Side-chain replacements in a minibinder designed against NIF3

The starting design was a helical minibinder of 94 residues that had no reliably predicted position on its target, NGG1p interacting factor NIF3. Both the structures and the effects on binding described here came from computer prediction, and none was measured.

Target: MTELHALVIYSPRTHTEQVLAAIGDAGAGRIGNYSHCSFTTPGTGRFTPEAGARPFLGSTGTPEEVAEDRIECVVEEPLLPRVVAALRAAHPYEEPAFMSWRVEGWRPGPDSNRTG

Starting design: MSEELSKRILEILEKGVKNNDYGELKRNLGEVFREDIKGASVEEAIKLLAEARRRAKKEGLEIIFKAAISFEVNVYFSETDPEALRRLQEELRR

A model of the two together, with the target as the first chain:
Amino acid sequence: MTELHALVIYSPRTHTEQVLAAIGDAGAGRIGNYSHCSFTTPGTGRFTPEAGARPFLGSTGTPEEVAEDRIECVVEEPLLPRVVAALRAAHPYEEPAFMSWRVEGWRPGPDSNRTG
Amino acid sequence: MSEELSKRILEILEKGVKNNDYGELKRNLGEVFREDIKGASVEEAIKLLAEARRRAKKEGLEIIFKAAISFEVNVYFSETDPEALRRLQEELRR
């Protein structure tokens, strides 16, 4: 039985499609006979680059607000290292914000169409 | 020419993965695009990318190749040649 992880990635909106393609190609978001499954929520990313940063956006010491997407998907545990490598290769930031955690996946049973 | 560039692309991918440094990977790949691909025809770029993809696939790096190269193709061609962009992205999807 394959363990599942939830994976959340924050991407500037200009690059969401590239990140989605990369992680999906690596195997993120497989649900039944569907691939590249994800959910995306628009939002605002906030950060301040500090000394030593090489920011894609902004300048050292200045707080930034960026239009970003929160990308959410599930990933089978054996694929997670490959998916993380793909997201890092596609993401515009040197240090992308992402996190993952183990989840129990829900599956409808063969009898899920029964009343009650 | 094309063979040497495709080997160099593979070396960049391998080094970035080995060193766990995707910033370095993307910077070095951007240099290849700026220095060697910018002046090439779309047909020359397609040939190079097809060969580089084949080499990456042989070494188990096809997924990293597609992720990193798609970023660079978009950066280079999106404003200068949208038709070339479309053709190159189609090649990467193969």

Each mutant was made from, and compared with, the best design so far, called the reference. All replacements were in the binder.

The first mutant changed Tyr22 to Gln in helix 2. With the starting design's placement uncertain, neither this tyrosine nor any other residue had dependable contacts. The mutant was expected to be a weaker binder. Its own placement was also uncertain, so the cost of losing the aromatic ring went unexplained.

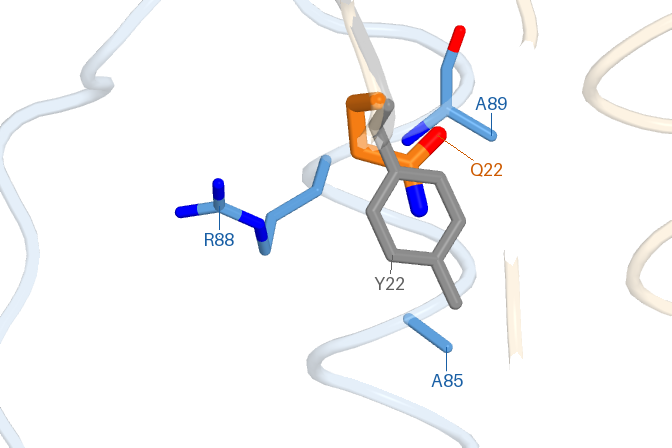
Tyr22 to Gln, with the old side chain in gray, the new one in orange, and target Ala85, Arg88 and Ala89 in blue. Throughout, dashed lines are the polar contacts of just the one model drawn; a bond that most other predictions lack is treated as absent in the text.

Ile64 to Asn put a polar amide in place of a branched hydrocarbon in helix 4. A weaker binder was predicted. No clear binding mode emerged, although the loss of nonpolar surface was a possible cause.

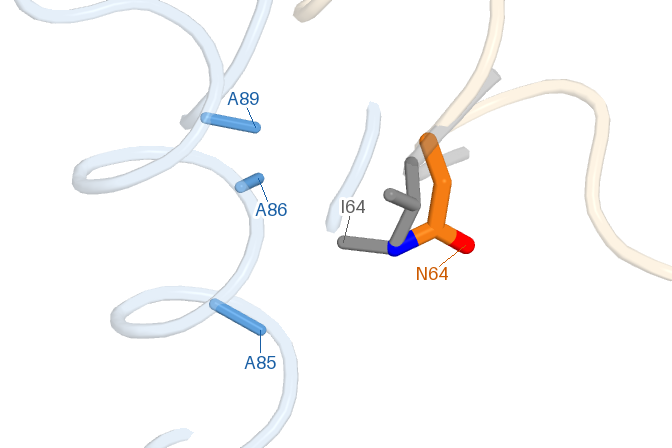
Ile64 to Asn, with target Ala85, Ala86 and Ala89.

Lys26 to Phe exchanged a flexible, positively charged side chain in helix 2 for an aromatic ring. This mutant was expected to bind more weakly, and its position stayed unresolved. The lysine's amino group may have offered something that a ring could not.

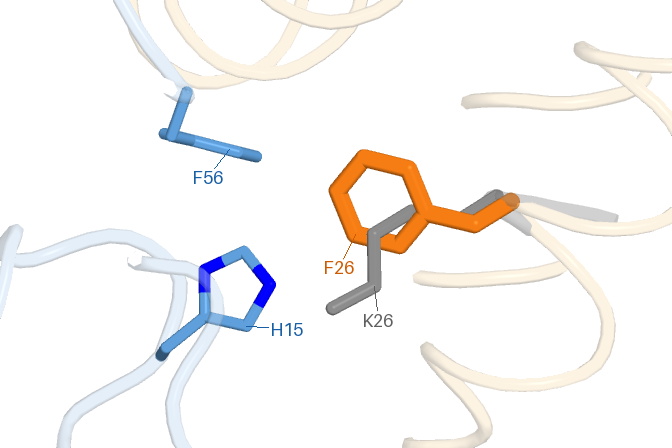
Lys26 to Phe, with the old binder laid onto the new pose, and target His15 and Phe56.

Ala67 to Met and Ala68 to Phe together enlarged two neighbouring side chains in helix 4. The pair gave a weaker predicted binder, still without a dependable placement. Crowding was plausible, but could not be assigned to either replacement.

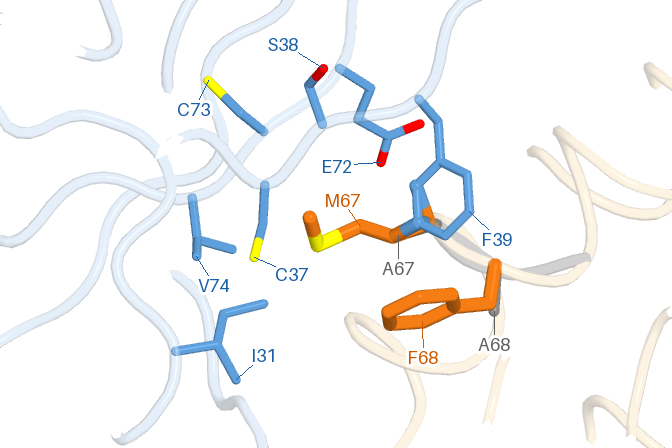
Ala67 to Met and Ala68 to Phe, with the old binder laid onto the new pose, and target residues including Ile31, Phe39 and Val74.

Ile64 to Phe kept that helix 4 position nonpolar while making it larger and flatter. Predicted binding weakened, and the arrangement remained uncertain. Taken with the asparagine result, this suggested that the shape of isoleucine mattered as well as its hydrophobicity.

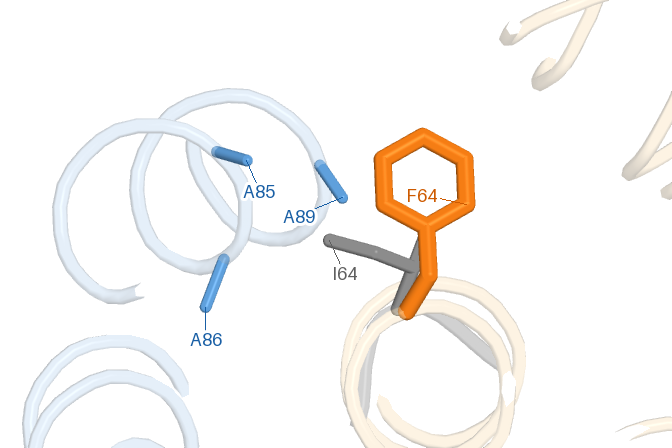
Ile64 to Phe, with target Ala85, Ala86 and Ala89.

Ile63 to Gln made the preceding position polar. The result was expected to be a weaker binder. No trustworthy contacts were available to test the simplest reading, that a nonpolar side chain was useful here.

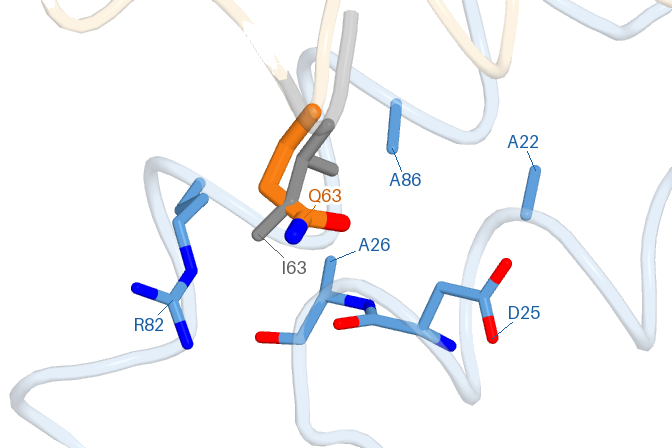
Ile63 to Gln, with target Ala22, Asp25, Ala26, Arg82 and Ala86.

Lys26 to Leu removed the charge in helix 2 with an aliphatic side chain. The prediction was for a weaker binder, again with no settled position. Since leucine and phenylalanine both fell short, loss of the amino group seemed a likelier cause than ring bulk.

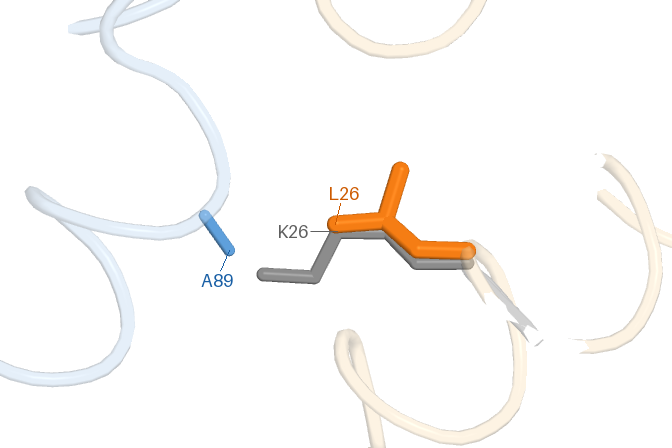
Lys26 to Leu, with the old binder laid onto the new pose, and target Ala89.

Ile64 to Trp and Ser70 to Tyr added two large aromatic groups to helix 4. This mutant was expected to bind more weakly and could not be placed reliably. That agreed with the other replacements of Ile64, although the tyrosine's share was unknown.

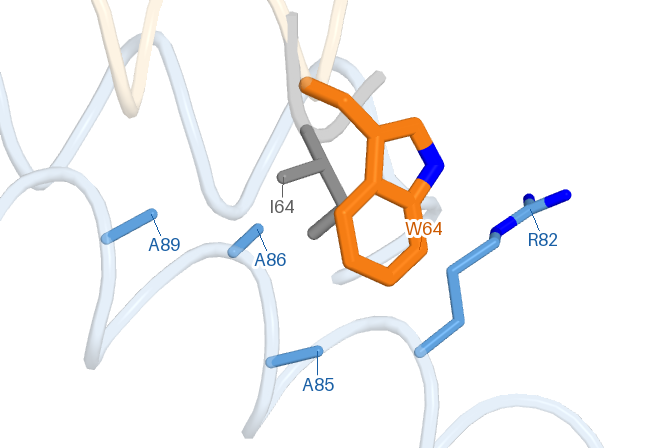
Ile64 to Trp, with target Arg82, Ala85, Ala86 and Ala89.

Ala67 to Phe attached a ring to the small methyl side chain in helix 4. Modelled binding was weaker, and the placement stayed in doubt. Both mutants that enlarged Ala67 had now lost ground, hinting at limited room there.

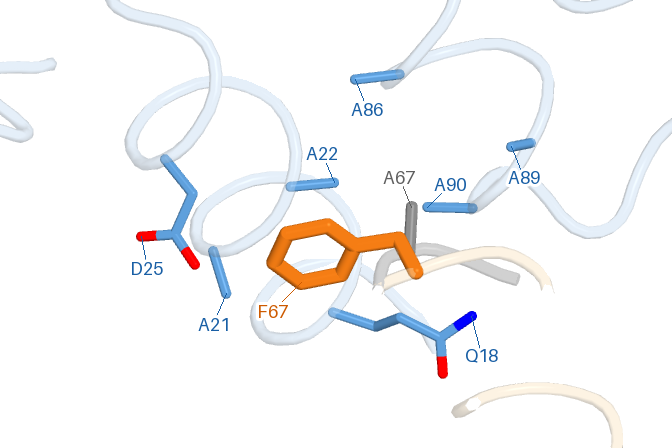
Ala67 to Phe, with target residues including Gln18, Ala22, Ala86, Ala89 and Ala90.

Val75 to Asn introduced an amide farther along helix 4, where the valine's contacts were likewise unknown. The mutant was expected to be a stronger binder and became the reference. The binder now took up a defined position on the target, yet Asn75 made no consistent contact with it, so no direct interaction explained the gain.

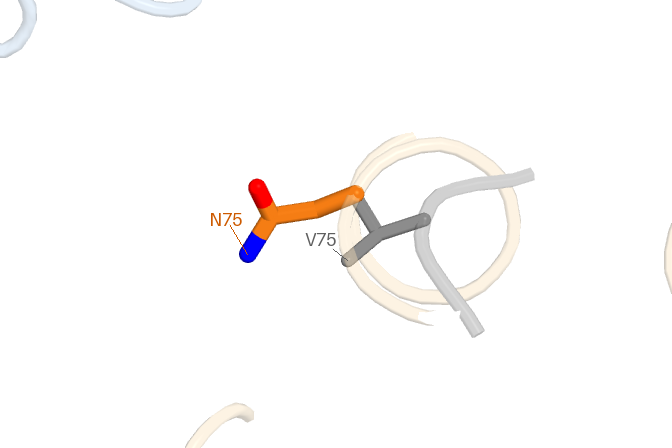
Val75 to Asn, with no target residue close enough to be drawn.

Lys26 to Val shortened a side chain that, in the new reference, hydrogen-bonded to the backbone of target Arg88 and His91. A far weaker binder was predicted, and the defined placement disappeared. The side chain of valine, like those of leucine and phenylalanine, cannot donate hydrogen bonds to backbone carbonyls, which probably accounted for the preference for lysine.

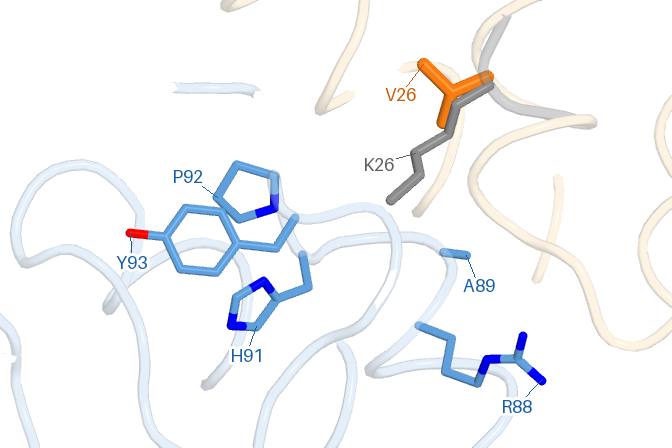
Lys26 to Val, with the mutant laid onto the earlier design's pose, and target Arg88, Ala89, His91, Pro92 and Tyr93.

Arg27 to Pro in helix 2 was combined with Ala68 to Arg in helix 4. Arg27 had formed a salt bridge with target Glu94 and lain against target Arg54 despite their like charges, while Ala68 had only grazed target Ala89. The double mutant was expected to be a much weaker binder. It no longer had a reliable position. Proline would remove the salt bridge and could distort the helix, and arginine might crowd position 68, but these effects were not separated.

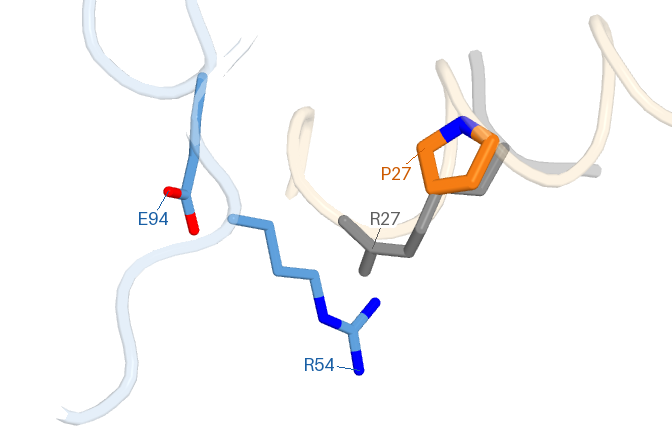
Arg27 to Pro, with target Arg54 and Glu94.

Phe71 to Leu altered a helix 4 residue that had rested against target His15, Ala90, His91 and Pro92. Predicted binding strengthened, and the replacement was carried forward. Leu71 touched target Ala90 and Pro92. Elsewhere, the backbone of binder Asn20 gained a hydrogen bond to target Arg88, and binder Lys26 gained one to the backbone of target Tyr93. The smaller nonpolar side chain may have let the rest of the binder seat more closely.

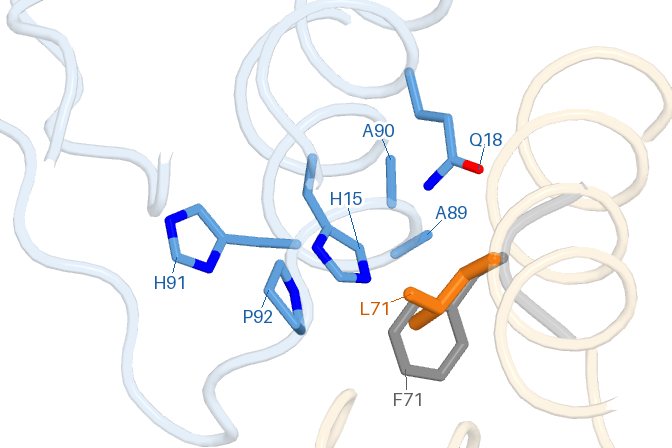
Phe71 to Leu, with target His15, Gln18, Ala89, Ala90, His91 and Pro92.

Met1 to Gly and Asn20 to Glu changed two loop residues. Met1 had no lasting contact with the target, whereas Asn20 had hydrogen-bonded to target Arg88 through both backbone and side chain. The mutant was expected to be a stronger binder, and both replacements were kept. Gly1 stayed free of the target and Glu20 only brushed Arg88, while binder Leu71 gained contact with target Gln18 and His91. Attraction between glutamate and arginine may have helped, but neither replacement was tested alone.

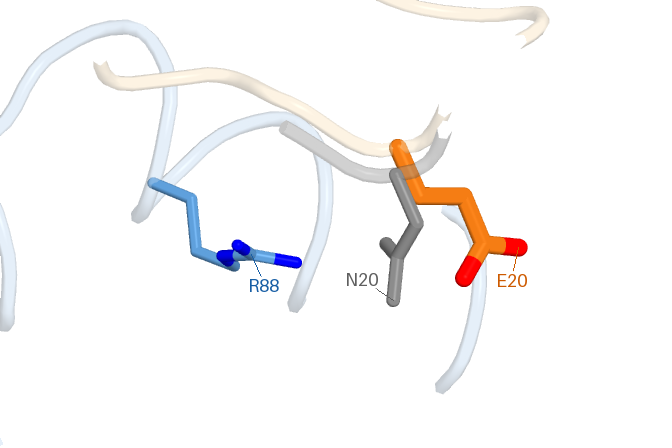
Asn20 to Glu, with target Arg88.

Lys18 to Glu reversed a charge in helix 1, at a residue with no persistent target contact. Expected binding was essentially unchanged, and the reference stood. The glutamate also found no partner, consistent with a tolerant position outside the interface.

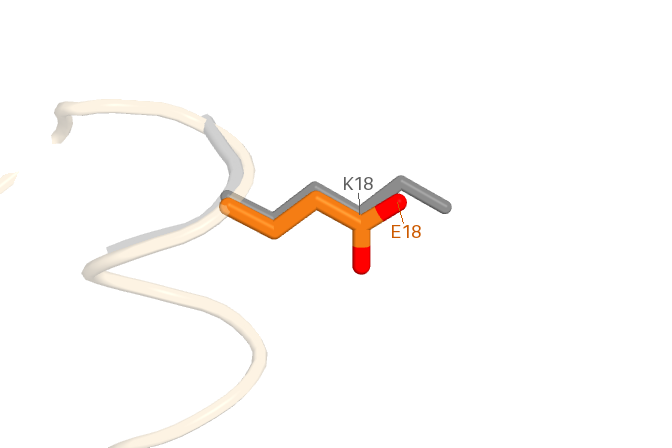
Lys18 to Glu, with no target residue near enough to be shown.

Lys7 to Arg and Leu10 to Val in helix 1 were made with Phe77 to Tyr in helix 4. None of the original residues had steadily engaged the target. The mutant was predicted to bind about as well as the reference and was not retained. The new residues did not engage the target either. Binder Leu71 lost contact with target Gln18 and His91, and binder Asn75 lost a hydrogen bond that it had by then formed with target His15, suggesting that these interactions contributed little.

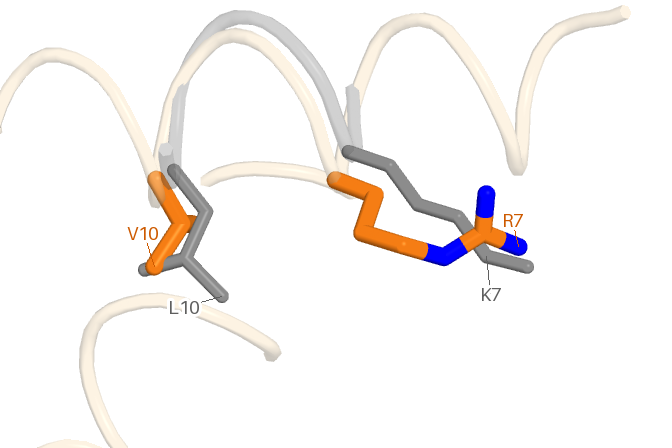
Lys7 to Arg and Leu10 to Val, with no target residue close enough to be drawn.

Ser6 to Ala and Lys18 to Glu in helix 1 were combined with Glu72 to Gln in helix 4, all at positions without regular target contact. A stronger binder was expected, and this mutant became the reference. The new side chains made no steady contacts, and binder Leu71 ceased to touch target Gln18, so the interface did not explain the gain. Because Lys18 to Glu had been neutral alone, the benefit presumably involved one or both of the other replacements.

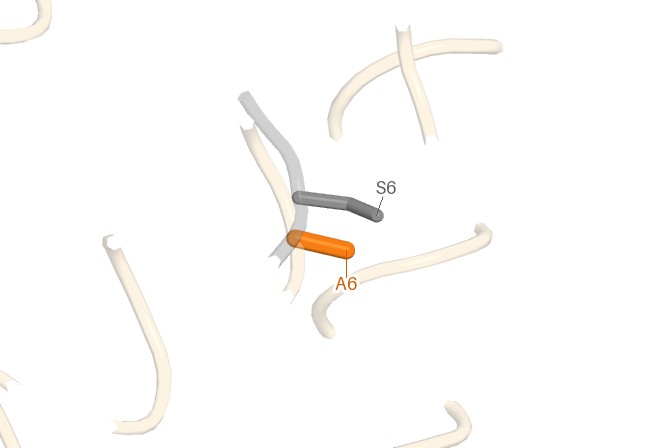
Ser6 to Ala, with no target residue near enough to be shown.

Phe77 to Tyr was then made alone, adding a hydroxyl to a helix 4 ring that had no stable target contact. Predicted binding stayed about the same, and the reference was kept. The tyrosine likewise lacked a partner on the target, which probably explained the indifference.

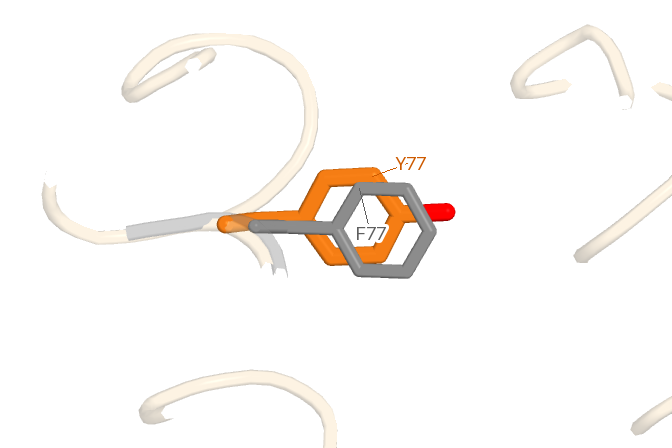
Phe77 to Tyr, with no target residue close enough to be drawn.

The best design overall carried Met1 to Gly, Ser6 to Ala, Lys18 to Glu, Asn20 to Glu, Phe71 to Leu, Glu72 to Gln and Val75 to Asn. It was expected to be a far stronger binder than the starting design, and its interface was predicted with confidence.

Final design: GSEELAKRILEILEKGVENEDYGELKRNLGEVFREDIKGASVEEAIKLLAEARRRAKKEGLEIIFKAAISLQVNNYFSETDPEALRRLQEELRR

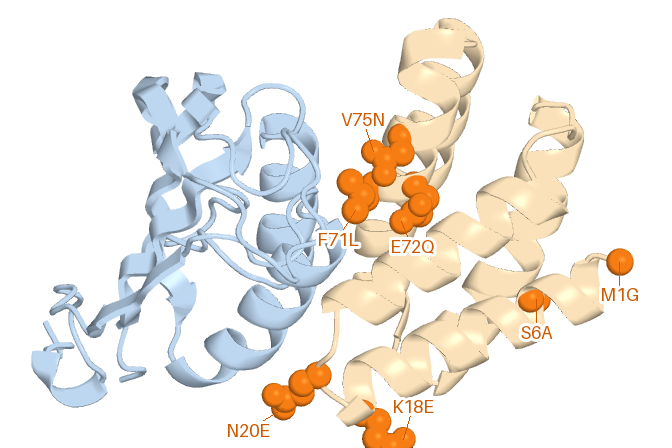
The whole final complex, with the target in pale blue, the binder in pale orange, and side chains that differ from the start as orange spheres.

Taken together, the predictions favored a binder that covered the target's alanine-rich helical surface with well-fitted, largely nonpolar side chains. Binder Ile63 lay against target Ala26 and Arg82, and Ile64 against target Ala85. Binder Ala67 met target Ala86, Ala89 and Ala90, while Leu71 met target Ala90, His91 and Pro92. From helix 2, Tyr22 covered target Ala85, Arg88 and Ala89. Alanines allow helices to approach closely, which may explain why a small residue was preferred at 67 and leucine over phenylalanine at 71.

Around this patch, the favored design supplied polar partners. The best supported was Lys26, which hydrogen-bonded to the backbone of target Arg88, His91 and Tyr93. Binder Arg27 formed a salt bridge with target Glu94, and the backbone of binder Glu20 hydrogen-bonded to target Arg88. Binder Lys66 paired with target Asp25, and binder Asn74 hydrogen-bonded to target His15 and Gln18, although neither position was varied. Asparagine was preferred to valine at 75 for reasons that remained unclear. The predictions argued against nonpolar residues at 26 and against combining proline at 27 with arginine at 68. More tentatively, since those mutants lacked a reliable placement, they disfavored amides at 22, 63 and 64 and aromatic bulk at 64 and 67.